The target is a peptidylprolyl isomerase, or possibly one domain of it, from a candidate division KSB1 bacterium. Its site is made mostly of loops, with a few strand and helix residues, and is rich in aromatic side chains and methionines. All structures and binding effects described here are computational predictions, with no experimental measurements behind them.

Target: MKPEADHIEVQHILIGFYGSLPGQSLNRPQSEAEALAKQVFEQAQQGADFDALVRQYSNDAYPGRYKLANAGVATTEGEYDRRMMVTGFGDVAFQLEVGEIGMAAYDPEKSKYGWHIIKRLQ

Starting binder, a nanobody: QVQLAESGGGLVQPGGSLRLSCSASGGISSNFDMGWYRQAPGKQRELVASISGSSRTITNYADSVKGRFTISRDNVEKRVYLEMNNLKPEDTAVYYCNAASGVFDYWGQGTQVTVSS

Predicted starting complex, target first:
Amino acid sequence: MKPEADHIEVQHILIGFYGSLPGQSLNRPQSEAEALAKQVFEQAQQGADFDALVRQYSNDAYPGRYKLANAGVATTEGEYDRRMMVTGFGDVAFQLEVGEIGMAAYDPEKSKYGWHIIKRLQ
Amino acid sequence: QVQLAESGGGLVQPGGSLRLSCSASGGISSNFDMGWYRQAPGKQRELVASISGSSRTITNYADSVKGRFTISRDNVEKRVYLEMNNLKPEDTAVYYCNAASGVFDYWGQGTQVTVSS
């Protein structure tokens, strides 16, 4: 496993499904959310404008940008502790190189709200 | 560290009422979705009620509590409430406050609600 940075900044696209986000009434079934997530991930990896993809597809609030401090690292102003994150999101985010895009797939325990397509910005 | 603190649980007779409150501190904002879940011994934790933090307010209720429970929130005080009326023995459980923003998933420590004569 690669050494992880102490501080990162990421942007993400959340793709949820029917019942996955308690405050939202999403209609797509889980299988369609999976297919959409893979399609959007491929577009992002092929160089599509990531910020535009966030606006178009994300079920999280735009811009979906988060400054994160790793577990055991003191947070600075505007940062969130990694340990407060959905586990799958944090695990992918801290393994990305700057500019790299990854995906935390839906998992009922580790990524229960859906798929996160994650770009490391810094 | 983010913390959610529940209060208002207790022992009540069937047909009675309780009001649960959850306060949020440490970086939870008004744009978080908030809700109440419950877990009875030996059972999985289940959604009771939720209320959105999005630009459009959306509430959802478990079928078993519709018409008896009401969720509301105070964005100024950063609180969420669950008004529980016409309580039944099957409502007995530990009730947990939840706050989530799509990347965060915070839980309180829970408050016991017991409905028994």
């Amino acid at each position: 496993m690669k050494p992880e940075a102490d501080h990162i900044e990421v942007q993400h696209i959340l793709i949820g499904f029917y019942g996955s986000l308690p405050g939202q009434s999403l209609n797509r079934p889980q299988s369609e959310a999976e297919a959409l997530a893979k399609q959007v991930f491929e577009q992002a990896q092929q160089g599509a404008d990531f910020d535009a993809l966030v606006r178009q597809y994300s079920n999280d609030a735009y811009p979906g940008r988060y400054k994160l401090a790793n577990a055991g690292v003191a947070t600075t102003e505007g940062e969130y502790d990694r340990r407060m994150m959905v586990t799958g999101f944090g695990d992918v985010a801290f393994q990305l190189e700057v500019g790299e895009i990854g995906m935390a797939a839906y998992d009922p325990e580790k990524s229960k709200y859906g798929w996160h397509i994650i770009k490391r910005l810094q | 560290q983010v913390q959610l603190a529940e209060s208002g649980g207790g022992l009540v007779q069937p047909g009675g009422s309780l009001r649960l409150s959850c306060s949020a501190s440490g970086g939870i904002s008004s744009n978080f979705d908030m809700g109440w879940y419950r877990q009875a011994p030996g059972k999985q934790r289940e959604l009771v009620a939720s209320i959105s933090g999005s630009s459009r307010t959306i509430t959802n209720y478990a079928d078993s509590v519709k018409g008896r429970f009401t969720i509301s929130r105070d964005n100024v005080e950063k609180r969420v409430y669950l008004e529980m009326n016409n309580l039944k023995p099957e409502d007995t459980a530990v009730y947990y406050c939840n706050a989530a923003s799509g990347v965060f998933d915070y839980w309180g420590q829970g408050t016991q609600v017991t409905v028994s004569s």

Numbering runs sequentially along each chain, not by an antibody scheme. The binder initially docks mainly through CDR3. Its V103 nestles among target H12, Y66, M85 and F89 and forms a backbone hydrogen bond with V86. Binder F104 and Y106 cover the area around target M84, while A100 and D105 meet Y113. Each design mutates the best sequence so far, called the parent.

The first design makes R56→S in CDR2. In simulations of the complex, it is predicted to bind more favorably than the start. Neither side chain touches the target steadily, so the benefit is presumably indirect. Binder D33 gains a hydrogen bond to target Y113, S54 reaches P22, and V103 adds H116. Binder D105 now lies against target V86, its backbone bonded to that of M84. This design becomes the parent.

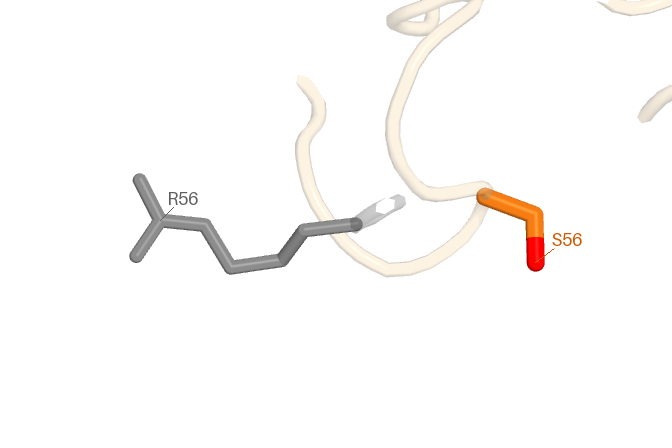
R56→S, old binder laid onto the new pose, with no target residue close enough to draw; close-ups show old side chains gray, new ones orange and target residues blue. In every panel, a dashed line is a polar contact in that particular model; the text goes by what most predictions agree on, which may be fewer bonds.

If S101→Y, V103→R and D105→W are engineered into CDR3, the target is predicted to find the binder a far looser partner. No reliable pose emerges. In the parent, S101 only grazes the target, whereas V103 fills a largely nonpolar pocket. A long, charged arginine could be a poor fit there, but three simultaneous mutations prevent assigning blame.

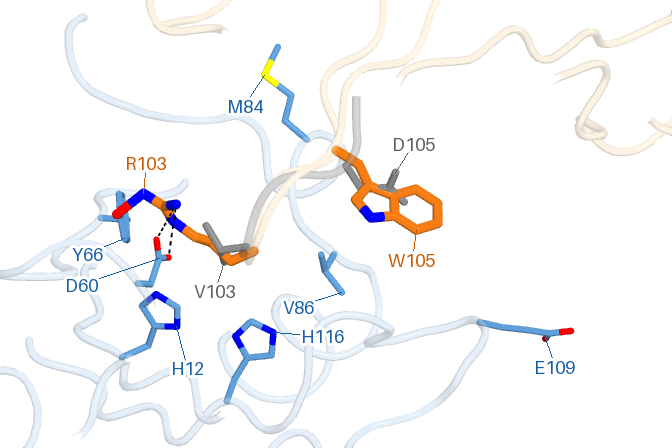
V103→R and D105→W with target H12, D60, Y66, M84 and V86.

The pair N98→F and D105→F, both in CDR3, is expected to leave the binder holding the target much less tightly. The model cannot settle on a complex. N98 has no steady target contact, while D105 lies along target M84 and V86. Bulky rings at either position might disturb the loop's shape.

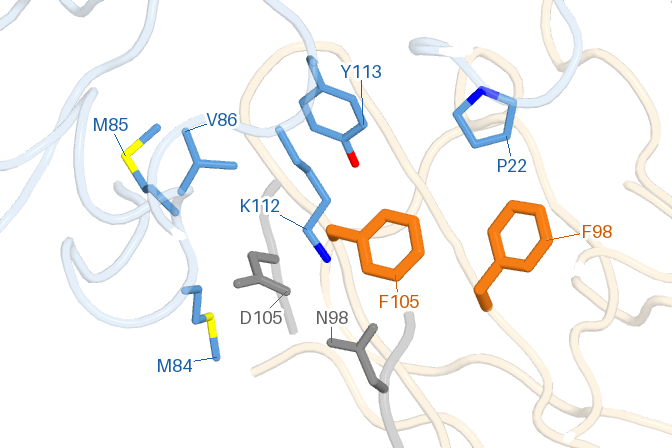
N98→F and D105→F with target M84, M85, V86 and Y113.

With D33→T in CDR1, predicted engagement of the target wanes, and the pose becomes uncertain. The parent's aspartate touches target P22 and hydrogen bonds to Y113. Threonine is uncharged and branches close to the backbone, so it may be unable to offer the tyrosine an equally well placed partner.

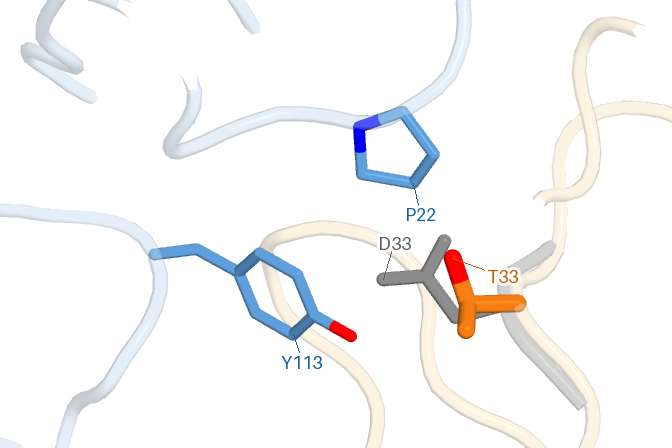
D33→T, laid onto the parent's pose, with target P22 and Y113.

The next design combines S52→T and S54→G in CDR2 with V103→L in CDR3. Simulations predict that it binds far less favorably than the parent, and it finds no dependable pose. S52 has no steady contact, and S54 rests against target P22. Leucine keeps the nonpolar character of V103 but may be the wrong shape for its pocket, although the CDR2 mutations cannot be ruled out.

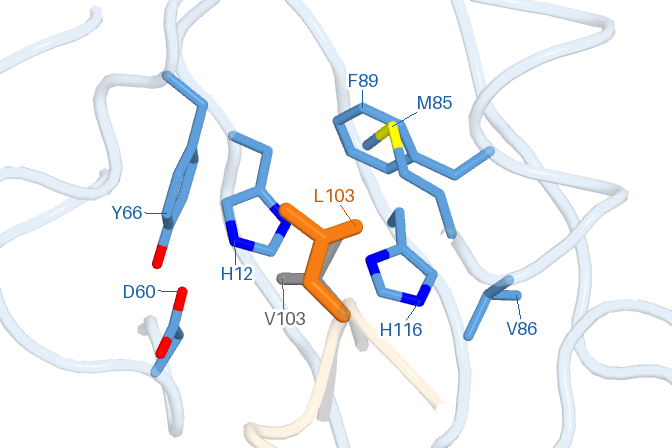
V103→L with target H12, Y66, M85, V86, F89 and H116.

If Y106→F is introduced at the end of CDR3, the target is expected to find a much looser partner. The docking becomes unreliable, though only a hydroxyl is removed. The parent's tyrosine leans on target M84, which phenylalanine could in principle also do, so the contacts do not explain the loss.

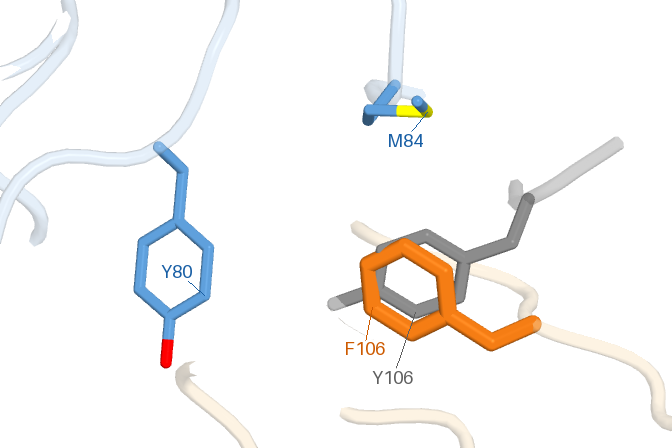
Y106→F with target Y80 and M84.

N31→F in CDR1 is predicted to leave the binder holding the target about as tightly. The asparagine skims target P22 and G23, and the phenylalanine settles against G23. Laying a ring on this small loop residue apparently brings no net benefit, and the parent stays.

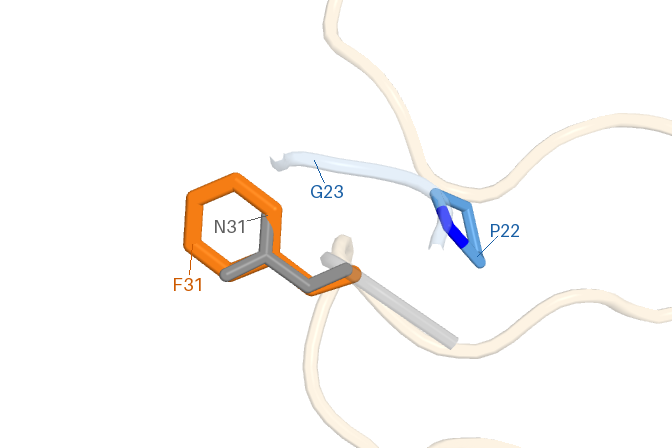
N31→F with target P22 and G23.

With G102→S and D105→E in CDR3, modelled engagement weakens. Serine, like glycine, only brushes target L14, V86, Y113 and H116. Glutamate keeps the backbone bond to M84 but loses the contact with V86. Elsewhere, binder D33 and S54 let go of target P22, and V103 loses H116. Two modest enlargements seem to unseat the binder, though their shares are unknown.

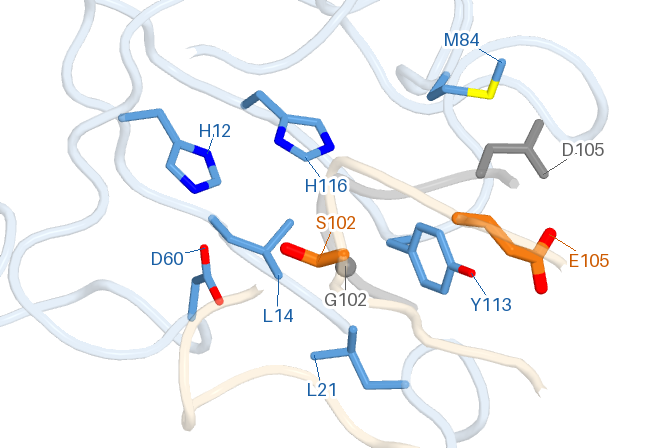
G102→S and D105→E with target H12, L14, D60, M84, Y113 and H116.

In simulations, the single CDR3 mutant D105→V is predicted to bind far less favorably than the parent. No trustworthy complex forms. Valine might seem a natural neighbor for target V86, and it retains the backbone atoms that bond to M84. The result suggests that aspartate's shape or charge helps hold that backbone in place.

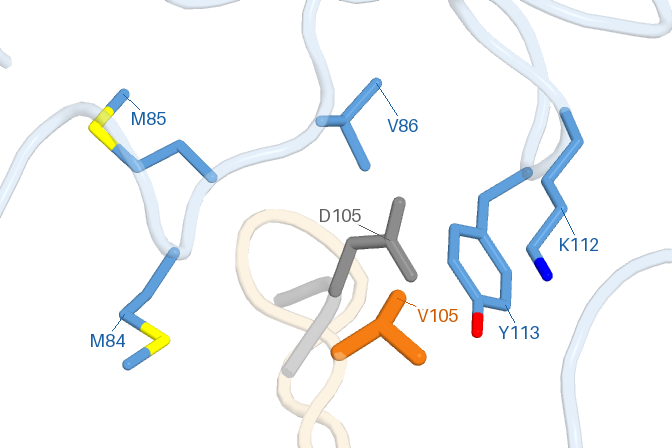
D105→V with target M84, M85, V86, K112 and Y113.

If D105→W is engineered in alone, the target is predicted to find a far looser partner. The pose is again unresolved. This mutation is therefore enough to reproduce the loss in the earlier triple mutant, and extra nonpolar surface beside target M84 and V86 appears to be no substitute for aspartate.

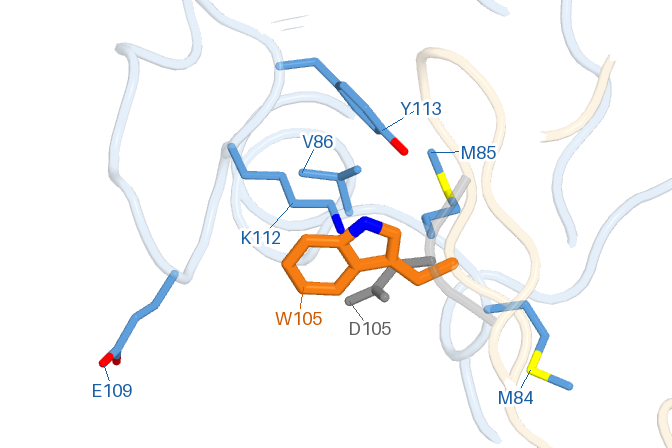
D105→W with target M84, V86, E109, K112 and Y113.

Together, V103→P and D105→N are expected to leave the binder much more loosely bound, with no credible pose. Both parent residues hydrogen bond to the target's backbone, at V86 and M84 respectively. Proline lacks an amide hydrogen and constrains the loop, while asparagine keeps aspartate's size but drops its charge. Either could be responsible.

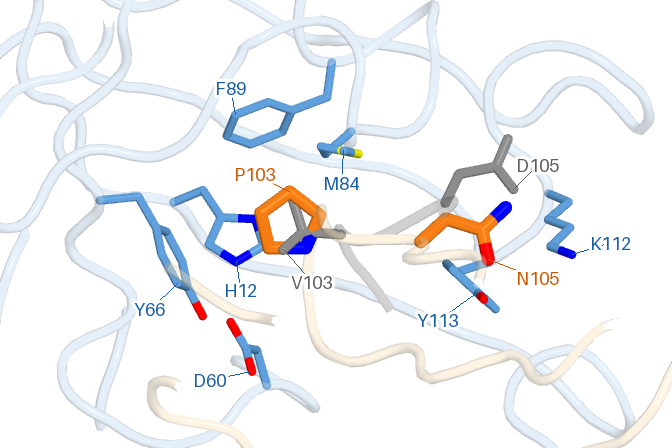
V103→P and D105→N with target H12, Y66, M84 and F89.

With A100→D and G102→A in CDR3, computed engagement falls sharply, and the binder has no well-defined placement. In the parent, A100 sits against target Y113 and hydrogen bonds to it through the backbone. A charge may be unwelcome against that ring, or the loop may need glycine's flexibility at 102.

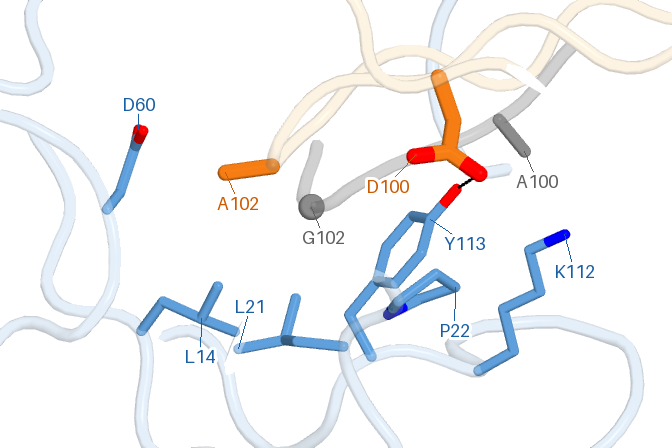
A100→D and G102→A with target L14, L21, D60 and Y113.

Another design pairs G53→Q in CDR2 with S101→Y in CDR3. In simulations it is predicted to bind far more favorably, and it becomes the parent. Glutamine, like glycine, merely grazes target P22. The tyrosine, however, turns serine's glancing contact into close packing with target L21 and P22, plus hydrogen bonds to the P22 backbone and Q24. Binder D33 shifts its packing from P22 to Y113.

The contacts point to Y101, whose ring and polar group suit a loop that offers both nonpolar surface and hydrogen bond partners, though it is not tested alone. It also appeared in the earlier triple mutant, a reminder that a promising mutation can be masked by its companions.

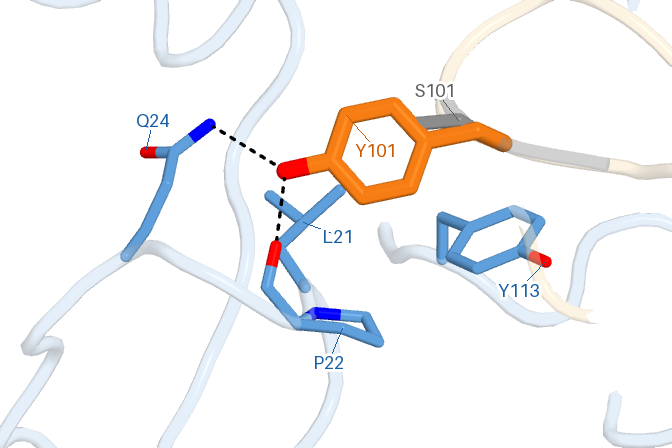
S101→Y with target L21, P22, Q24 and Y113.

If Q53→M in CDR2 is combined with G102→R and Y106→I in CDR3, the target is expected to find a looser partner. Methionine loses the faint touch on target P22, and isoleucine keeps the M84 contact. Arginine lies against target L14 and forms a salt bridge with D60. Binder Y101 gains a backbone bond to Y113 but loses its bond to Q24, and D33 stops packing against Y113. A new salt bridge does not guarantee a better interface.

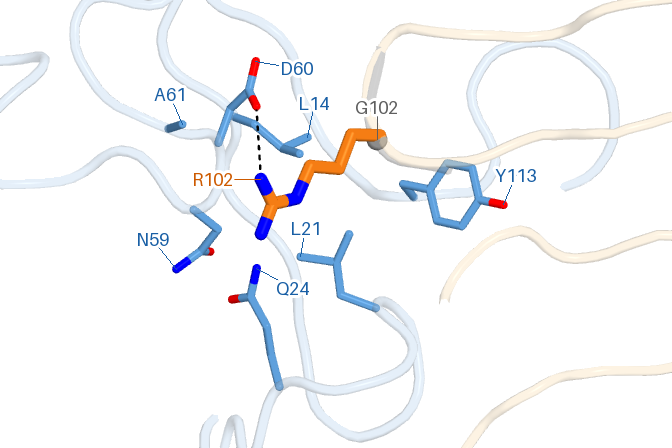
G102→R with target L14, L21, Q24, D60 and Y113.

S54→K in CDR2 with V103→G in CDR3 is predicted to leave the binder far less tightly bound. No convincing pose remains. S54 is only marginally in touch with target P22, whereas removing the valine side chain would empty the pocket lined by Y66, M85 and F89, making that the likelier cause.

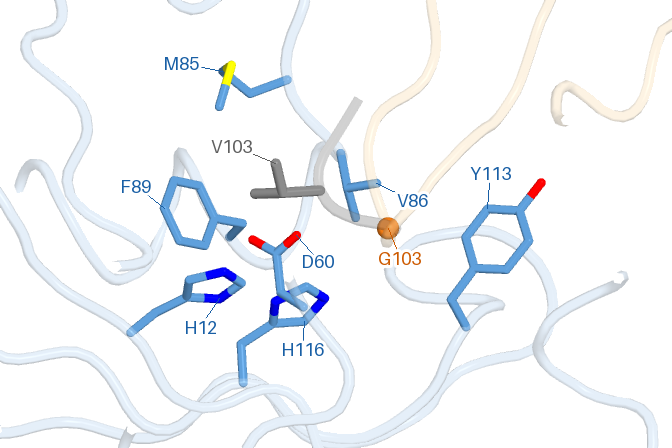
V103→G, laid onto the parent's pose, with target H12, M85, F89 and H116.

With Q53→G, S54→G and T57→G in CDR2, predicted engagement intensifies, and this design becomes the parent. Positions 53 and 54 still only skim target P22, with G54 also brushing G23, and 57 stays out of steady contact. These contacts do not explain the gain, though a more flexible loop may accommodate the target better. Restoring G53 also supports the view that Y101 drove the earlier advance.

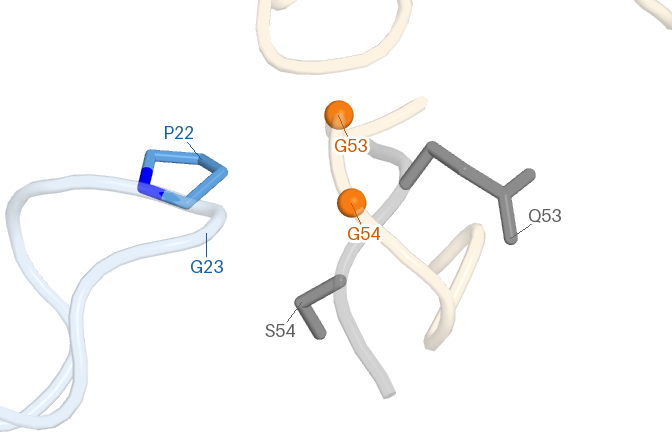
Q53→G and S54→G with target P22 and G23.

Simulations predict that a design with N31→D in CDR1 and Y101→W in CDR3 binds about as favorably as the parent, which is retained. Aspartate rests on target P22 as asparagine does. Tryptophan preserves the L21 and P22 contacts and the bond to the P22 backbone, trading the Q24 hydrogen bond for packing. Either large aromatic with a hydrogen bond donor seems to suit this loop.

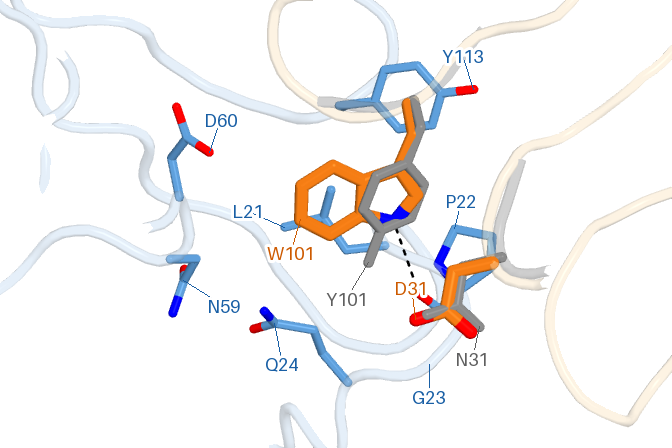
N31→D and Y101→W with target L21, P22, G23 and Q24.

If N31→L in CDR1 and A100→G in CDR3 are introduced, the target is predicted to find a looser partner. Leucine only grazes target P22 and G23, where asparagine sits firmly on P22. Glycine keeps the backbone bond to Y113 but loses alanine's methyl contact with it. Binder Y101 gains a backbone bond to Y113, apparently too little to offset the lost packing.

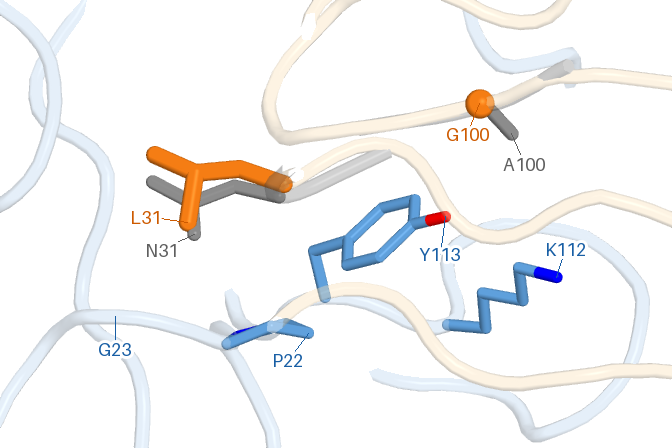
N31→L and A100→G with target P22, G23, K112 and Y113.

The best design overall is the one with the three CDR2 glycines. It differs from the start by S54→G, R56→S, T57→G and S101→Y, has a confidently modelled interface, and is predicted to bind far more favorably.

Final sequence: QVQLAESGGGLVQPGGSLRLSCSASGGISSNFDMGWYRQAPGKQRELVASISGGSSGITNYADSVKGRFTISRDNVEKRVYLEMNNLKPEDTAVYYCNAAYGVFDYWGQGTQVTVSS

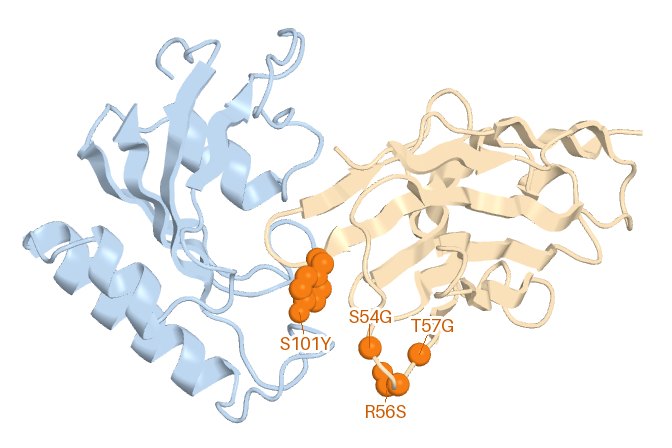
The final complex, target pale blue and binder pale orange, with side chains that differ from the start as orange spheres.

The predictions favor a binder anchored through CDR3. They favor valine at 103 in the target pocket of H12, Y66, M85, F89 and H116, although every replacement came with other mutations. Beside it, binder F104, never varied, covers target Y66, Y80 and M85, while D105 and Y106 hold the stretch around M84. Target Y113 is best served by aspartate at binder position 33 and a small alanine at 100, next to a loop kept compact by G102. The target's L21–Q24 loop favors tyrosine or tryptophan at 101. Small residues are favored in CDR2, and position 31 tolerates some variety.

The predictions argue against nonpolar replacements for D105, threonine at 33 and phenylalanine at 106. More tentatively, they discourage reshaping V103 or enlarging G102. The most promising place for a large side chain is one where the parent's contact is faint and the target offers both packing and hydrogen bonds.